User: The target is venom allergen 4 from Solenopsis geminata.

Target sequence: VDIKELKIMNRILEKCIRTVPKGENDPINPLKNVNVLYCAFSKRGIFTPKGVNTKQYINYCEKTIINPADIKQCKKLISKCIKKVYDRPGPIIERSKNLLSCVLKKGVLELTVYGKKK

Starting minibinder: SEANETVRDLIDLMREMVSEPSVNKEIVKNVLATALQVLRPYLMEADVDLIREVARLAKQLREKMGGGDAEIRDLVRMIVEVARQR

Backbone model:
């Protein structure tokens, strides 16, 4: 985990939560909202108009996860989503949002400090 | 030490949240959960004053959020309990 990165990302997430248009079917948890996450990773420079920096995105697991085994699982699940949905042809924005949707569906958020712990 | 550096970074993060005019409740919960997860492995290695500051800031975040959220109350209770072990 990188607490300094969490500080930066939390600032970005607050901005994105306020600025992304609200929809009726949006998740209650804004950190599960694909548009919020797209905004945040775009502001952080990992998602760009030329596409997702996939190596940086996979390695971002190290910034948000404390447990080393969960870091490894996070990287594996993101890599799987890249192959499954991101590497398909199509507009970059659509592919990037489909990547985020796949990552959320596989439960990656729950491996991170942004997931609920008991 | 690495323990003190990590706990100081956590304190800086929590202080910034306390000072913000408004913060999202889900982000506050995540920072409190992070605080708890960081505190446990460093409890005996970090300076006691830093451990106590984390607990103080957690209580401030609870007050800032109005005290009505059960998850925030539970997280703060657990942080204070861990910190009292020092």
């Amino acid at each position: 985990v990188d607490i300094k990165e969490l500080k930066i990302m939390n600032r970005i997430l607050e901005k994105c939560i306020r600025t992304v248009p609200k929809g009726e079917n949006d998740p209650i948890n804004p950190l599960k909202n694909v548009n919020v996450l797209y905004c945040a990773f775009s502001k952080r420079g990992i998602f760009t108009p030329k596409g997702v920096n996939t190596k940086q995105y996979i390695n971002y697991c190290e910034k948000t996860i404390i447990n080393p085994a969960d870091i490894k699982q996070c990287k594996k699940l993101i890599s799987k989503c890249i192959k499954k949905v991101y590497d398909r042809p199509g507009p970059i924005i659509e592919r990037s949002k489909n990547l985020l949707s796949c990552v959320l569906k596989k439960g990656v958020l729950e491996l991170t400090v942004y997931g609920k712990k008991k | 030490s690495e323990a003190n550096e990590t706990v100081r970074d956590l304190i800086d993060l929590m202080r910034e949240m306390v000072s913000e005019p408004s913060v999202n409740k889900e982000i506050v919960k995540n920072v409190l959960a992070t605080a708890l997860q960081v505190l446990r492995p460093y409890l005996m290695e970090a300076d006691v004053d830093l451990i106590r500051e984390v607990a103080r800031l957690a209580k401030q975040l609870r007050e800032k959020m109005g005290g009505g959220d059960a998850e925030i109350r539970d997280l703060v209770r657990m942080i204070v309990e861990v910190a009292r072990q020092r």

Reply: Every structure and effect described here comes from computational prediction, not measurement.

User: I'm curious whether N24H is predicted to hold the target more firmly than the starting design does.

Reply: Yes, more firmly, so it becomes the template for further substitutions. In this binder loop, histidine keeps asparagine's backbone hydrogen bond to target Glu14 and its contact with Ile17. It also reaches target Pro30, which may explain the gain.

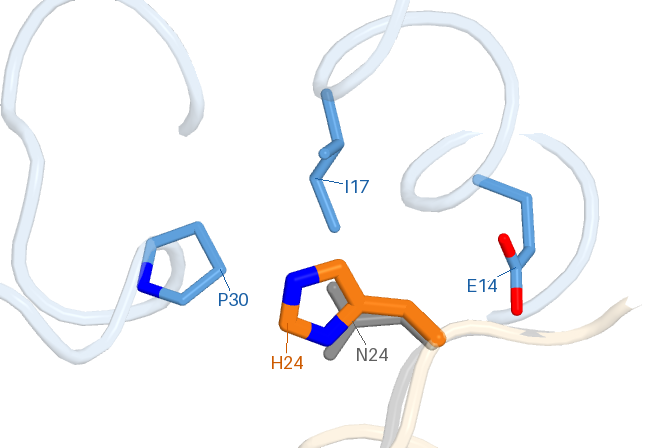
N24H, with the old side chain gray, the new one orange, and target Glu14, Ile17 and Pro30 blue. Each close-up shows one of several predicted models, with close polar atoms joined by dashes; some don't hold up in repeat predictions, and the text doesn't count them.

User: Up, down or flat: how does A33I affect predicted binding?

Reply: Down, so the template stays. Ala33, on the binder's second helix, rests against target Lys117, whereas isoleucine only grazes Val113, Gly115 and Lys117. The bulkier side chain may fit poorly beside the target's tail.

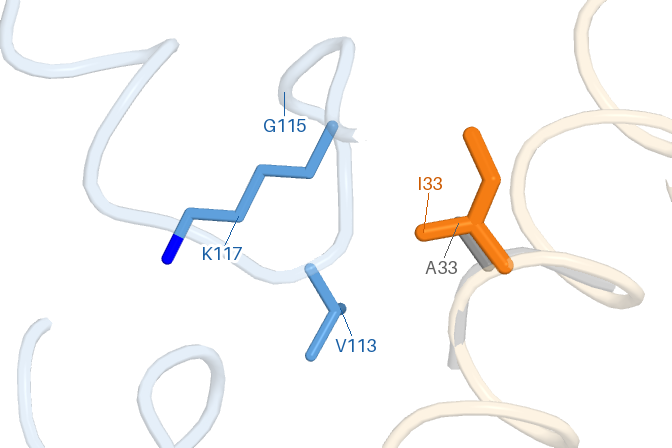
A33I beside target Val113, Gly115 and Lys117.

User: D9Y/Q37L: good idea or bad idea for binding?

Reply: Predicted binding drops sharply, and the pair is discarded. Binder Asp9 lies against target Ile3 and Lys4, and binder Gln37 against target Ile66. The variant cannot be placed reliably, so its contacts are unknown and neither substitution can be singled out.

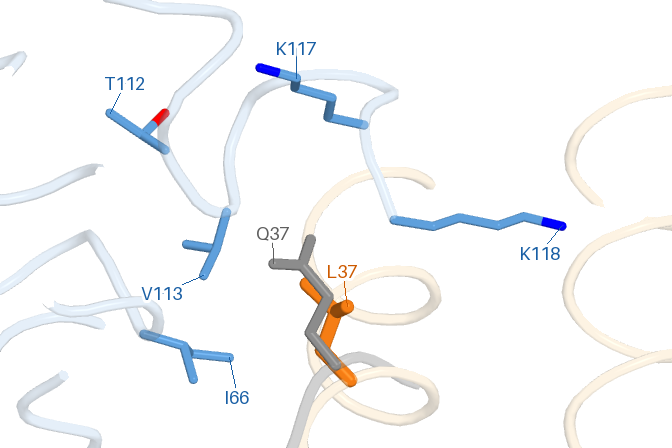
Q37L beside target Ile66, Val113 and Lys117.

User: Does V31T undermine what the template already does well?

Reply: No, it is predicted to keep pace, though valine stays. Both of these similarly shaped side chains just brush target Asn10, and the added hydroxyl seems tolerated.

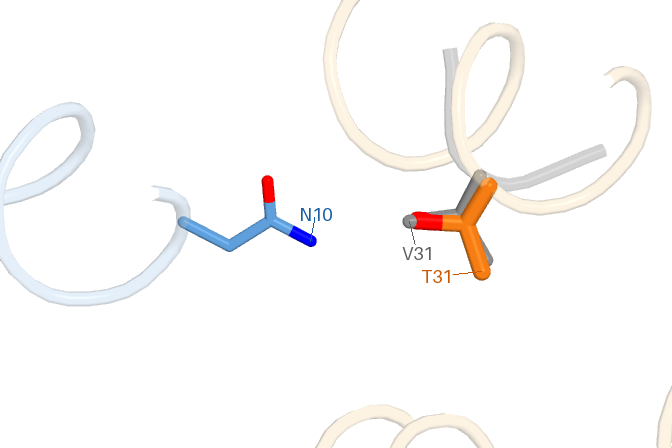
V31T beside target Asn10.

User: Judge the D9Q/E71D variant: does predicted binding drop?

Reply: Yes, it drops, and neither is kept. Binder Gln9 touches target Ile3 and Lys4 as aspartate does, while binder position 71 has no stable contact either way. Packing on target Lys7 and Ile17 is lost elsewhere, but the responsible substitution is unclear.

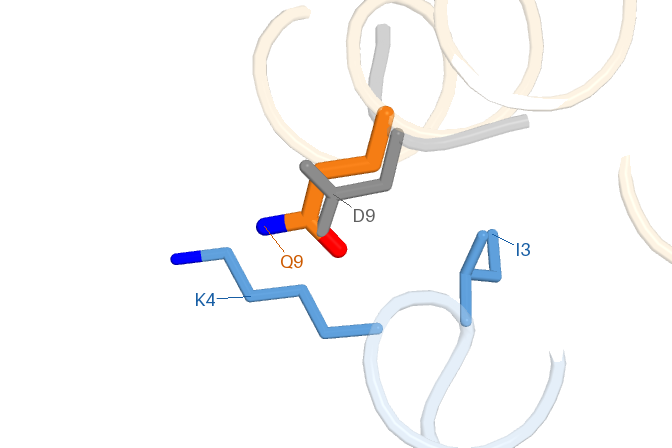
D9Q beside target Ile3 and Lys4.

User: Does R40Q improve binding?

Reply: No, the prediction is roughly neutral, so arginine stays. Binder Arg40 hydrogen-bonds to the backbone of target Lys118, while glutamine makes no lasting contact, suggesting that this bond matters little.

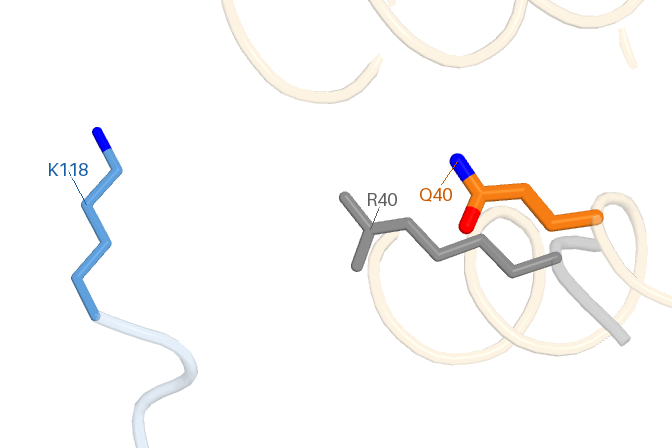
R40Q beside target Lys118.

User: Does E26H/Q37N leave the target more firmly bound than the template does?

Reply: Yes, far more firmly in the prediction, and this is the new template. Binder His26 keeps glutamate's contact with target Pro30 and trades Asn29 for Ile28. Binder position 37 leaves target Ile66 to sit against Val113 and hydrogen-bond to its backbone, a natural role for an amide. Either substitution, or both, could be responsible.

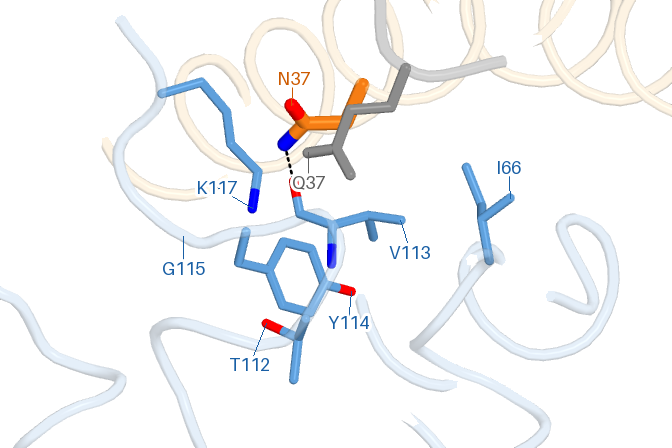
Q37N beside target Ile66, Val113 and Gly115.

User: Up, down or flat for S22E/M78R?

Reply: Slightly down in predicted binding, so neither is kept. Binder position 22 goes from grazing target Glu14 to grazing Arg18. Binder Met78 skims target Lys118, while arginine hydrogen-bonds to the Lys117 backbone. These contacts don't explain the dip.

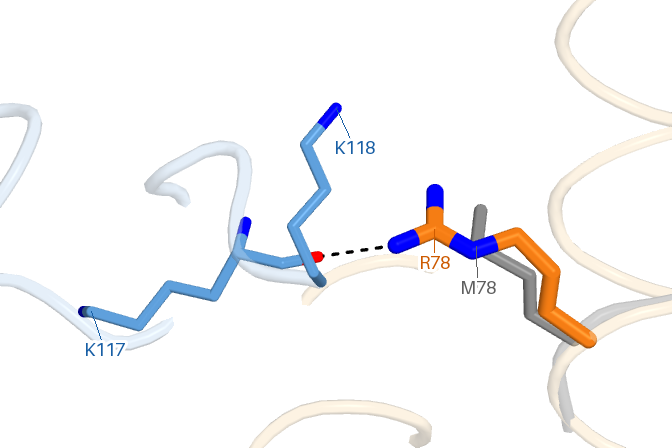
M78R beside target Lys117 and Lys118.

User: T34L: good idea or bad idea?

Reply: Neither, really. Predicted binding holds steady, and threonine stays. Leucine keeps the packing against target Val113 and adds Tyr114, but the hydrogen bond between the binder's backbone and that of target Val113 disappears, perhaps an even trade.

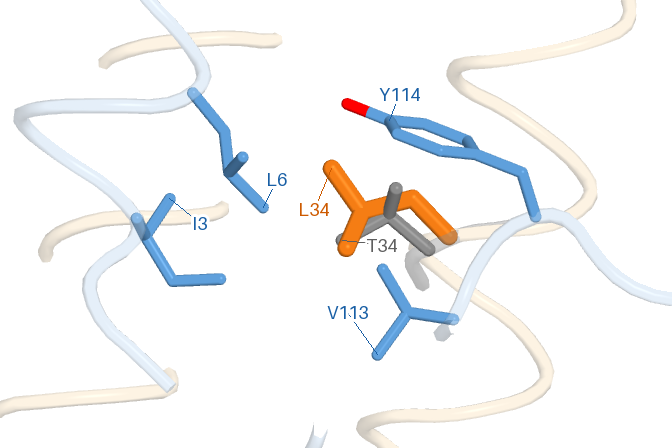
T34L beside target Val113 and Tyr114.

User: Does N30S/Y42M undermine the template's predicted binding?

Reply: Yes, it does, and the pair is dropped. Binder Asn30 touches target Leu31 and Tyr114, while the shorter serine reaches only Tyr114. Binder Met42 loses tyrosine's light touch on target Ile66. The whole binder also shifts, and the two effects can't be separated.

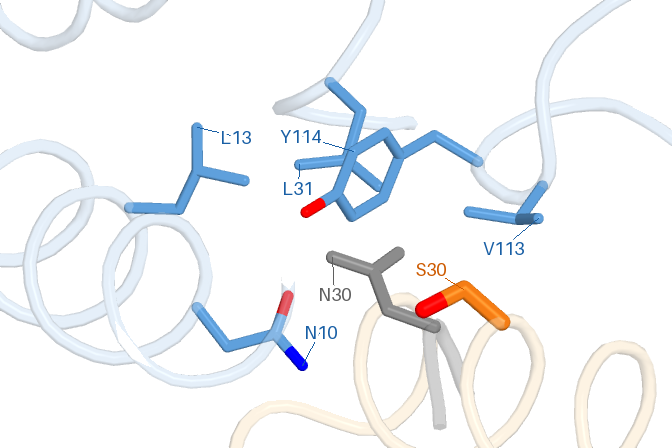
N30S beside target Asn10, Leu31 and Tyr114.

User: Judge V31L: does predicted binding drop?

Reply: Yes, steeply, so valine stays. Leucine loses the faint contact with target Asn10, and binder Ile27 comes off target Leu13. Since threonine is tolerated, this position may need a compact, beta-branched side chain to keep its neighbors seated.

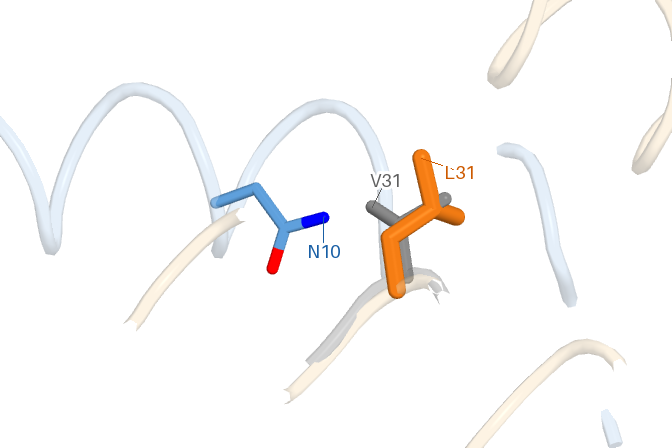
V31L beside target Asn10.

User: Does H24N improve binding?

Reply: No, it is predicted to be roughly neutral, and histidine stays. Asparagine keeps the backbone hydrogen bond to target Glu14 but loses packing against Glu14 and Ile17. Histidine no longer reaches target Pro30 in this template, which may be why its earlier advantage fades.

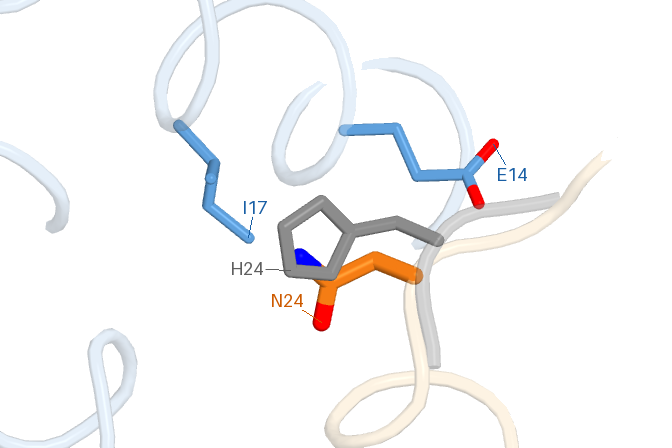
H24N beside target Glu14 and Ile17.

User: I wonder whether D9L/T34L holds the target more firmly.

Reply: No, about as firmly in the prediction, so the template stands. Binder Leu9 keeps aspartate's contacts with target Ile3 and Lys4. Binder Leu34 again gives up the backbone bond, this time meeting the hydrophobic target residues Ile3, Leu6 and Val113.

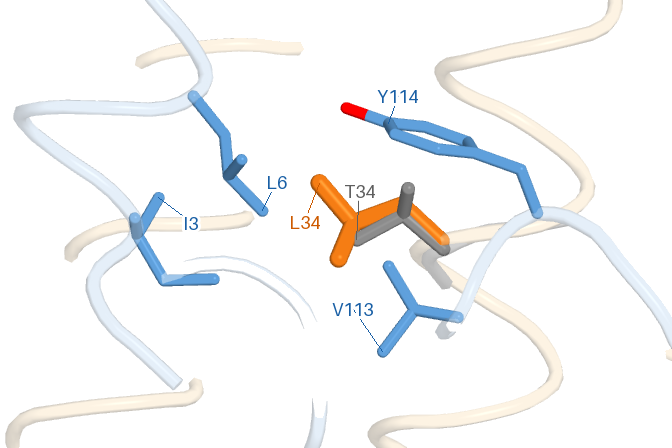
T34L beside target Ile3, Leu6 and Val113.

User: Up, down or flat: what does N37E do to predicted binding?

Reply: Flat, and asparagine stays. Glutamate loses the hydrogen bond to the backbone of target Val113, yet still lies against that residue and adds Lys116. The bond seems dispensable, or the new contact compensates.

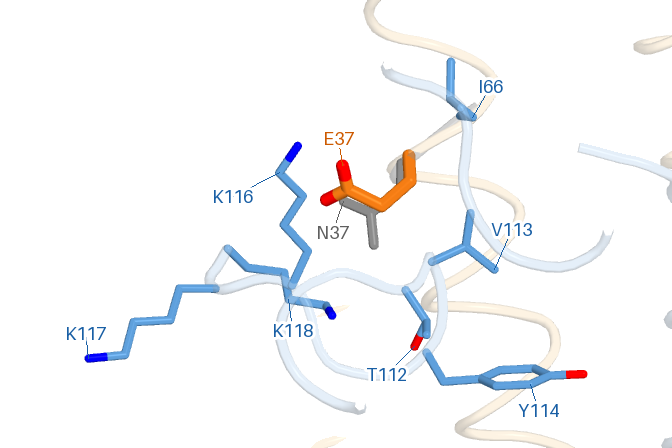
N37E beside target Val113 and Lys116.

User: P41Y: good idea or bad idea?

Reply: Predicted affinity rises slightly, making this the template. Binder Pro41 touches target Ile66, and tyrosine extends that contact to Asn67. The broader ring may help, as may removing a proline from a helix.

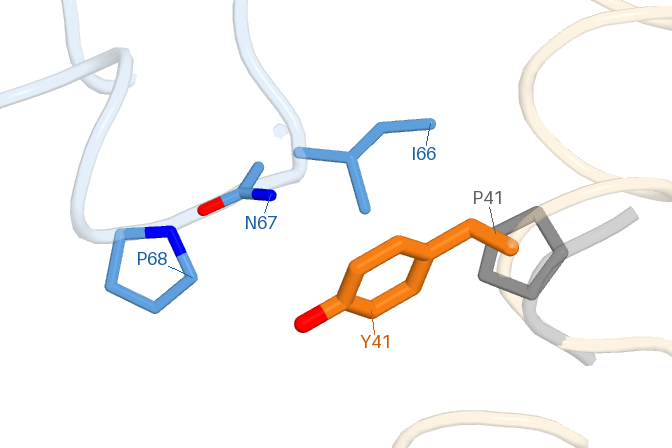
P41Y beside target Ile66, Asn67 and Pro68.

User: Does R40Q undermine this template?

Reply: No, predicted binding keeps pace, and arginine stays. Binder Arg40 now hydrogen-bonds to the backbone of target Lys117 and rests on Lys118. Glutamine bonds to the Lys118 backbone instead, so the positive charge again looks unnecessary.

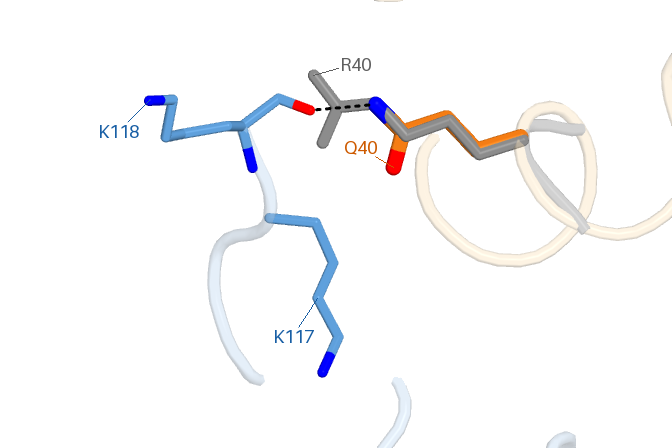
R40Q beside target Lys117 and Lys118.

User: Judge N30Y: does predicted binding drop?

Reply: No, it holds steady, and asparagine stays. Binder Asn30 hydrogen-bonds to target Asn10 and touches Tyr114, whereas tyrosine lies against target Leu31 and Val113. Hydrophobic packing may make up for the lost bond.

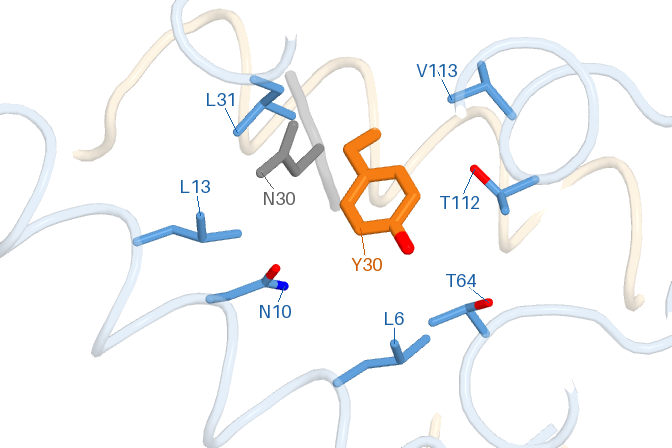
N30Y beside target Asn10, Leu31 and Val113.

User: Which design is best overall, and what does this target want?

Reply: The best carries N24H/E26H/Q37N/P41Y. It is predicted to bind far better than the starting design, with a confidently modelled interface.

Final sequence: SEANETVRDLIDLMREMVSEPSVHKHIVKNVLATALNVLRYYLMEADVDLIREVARLAKQLREKMGGGDAEIRDLVRMIVEVARQR

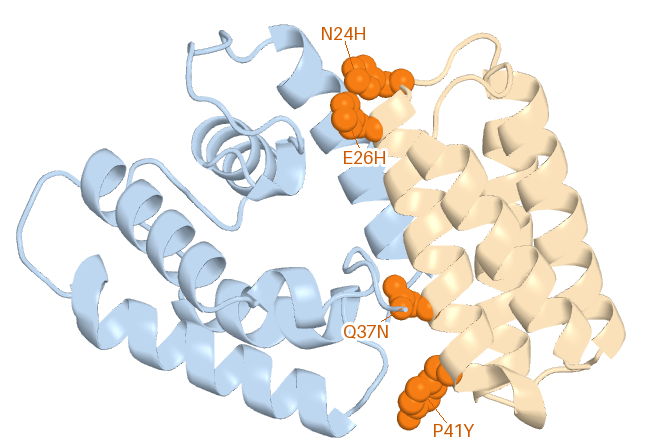
The final complex, with the target pale blue, the binder pale orange and the N24H/E26H/Q37N/P41Y side chains as orange spheres.

The predictions favor a binder that covers the target's first helix and its tail. On that helix, hydrophobic binder Leu13 meets target Ile3 and Lys7, and acidic binder Glu16 forms salt bridges with target Lys7 and Arg11. Binder Ile27 sits against target Asn10, Leu13 and Glu14. None of these three binder positions is varied, so their importance is inferred from contacts. Binder position 24 bonds through its backbone to target Glu14 as either histidine or asparagine.

The largest predicted gain comes from binder His26 and Asn37 together, facing target Pro30 and Val113 respectively. An aromatic binder Tyr41 beside target Ile66 adds a little. Binder positions 30, 34, 37 and 40 tolerate tyrosine, leucine, glutamate and glutamine respectively, without gain.

The predictions also favor keeping binder positions 31 and 33 small: valine or threonine rather than leucine at 31, and alanine rather than isoleucine at 33. They argue against D9Y/Q37L strongly, D9Q/E71D and N30S/Y42M plainly, and S22E/M78R slightly, though each is assessed only as a pair.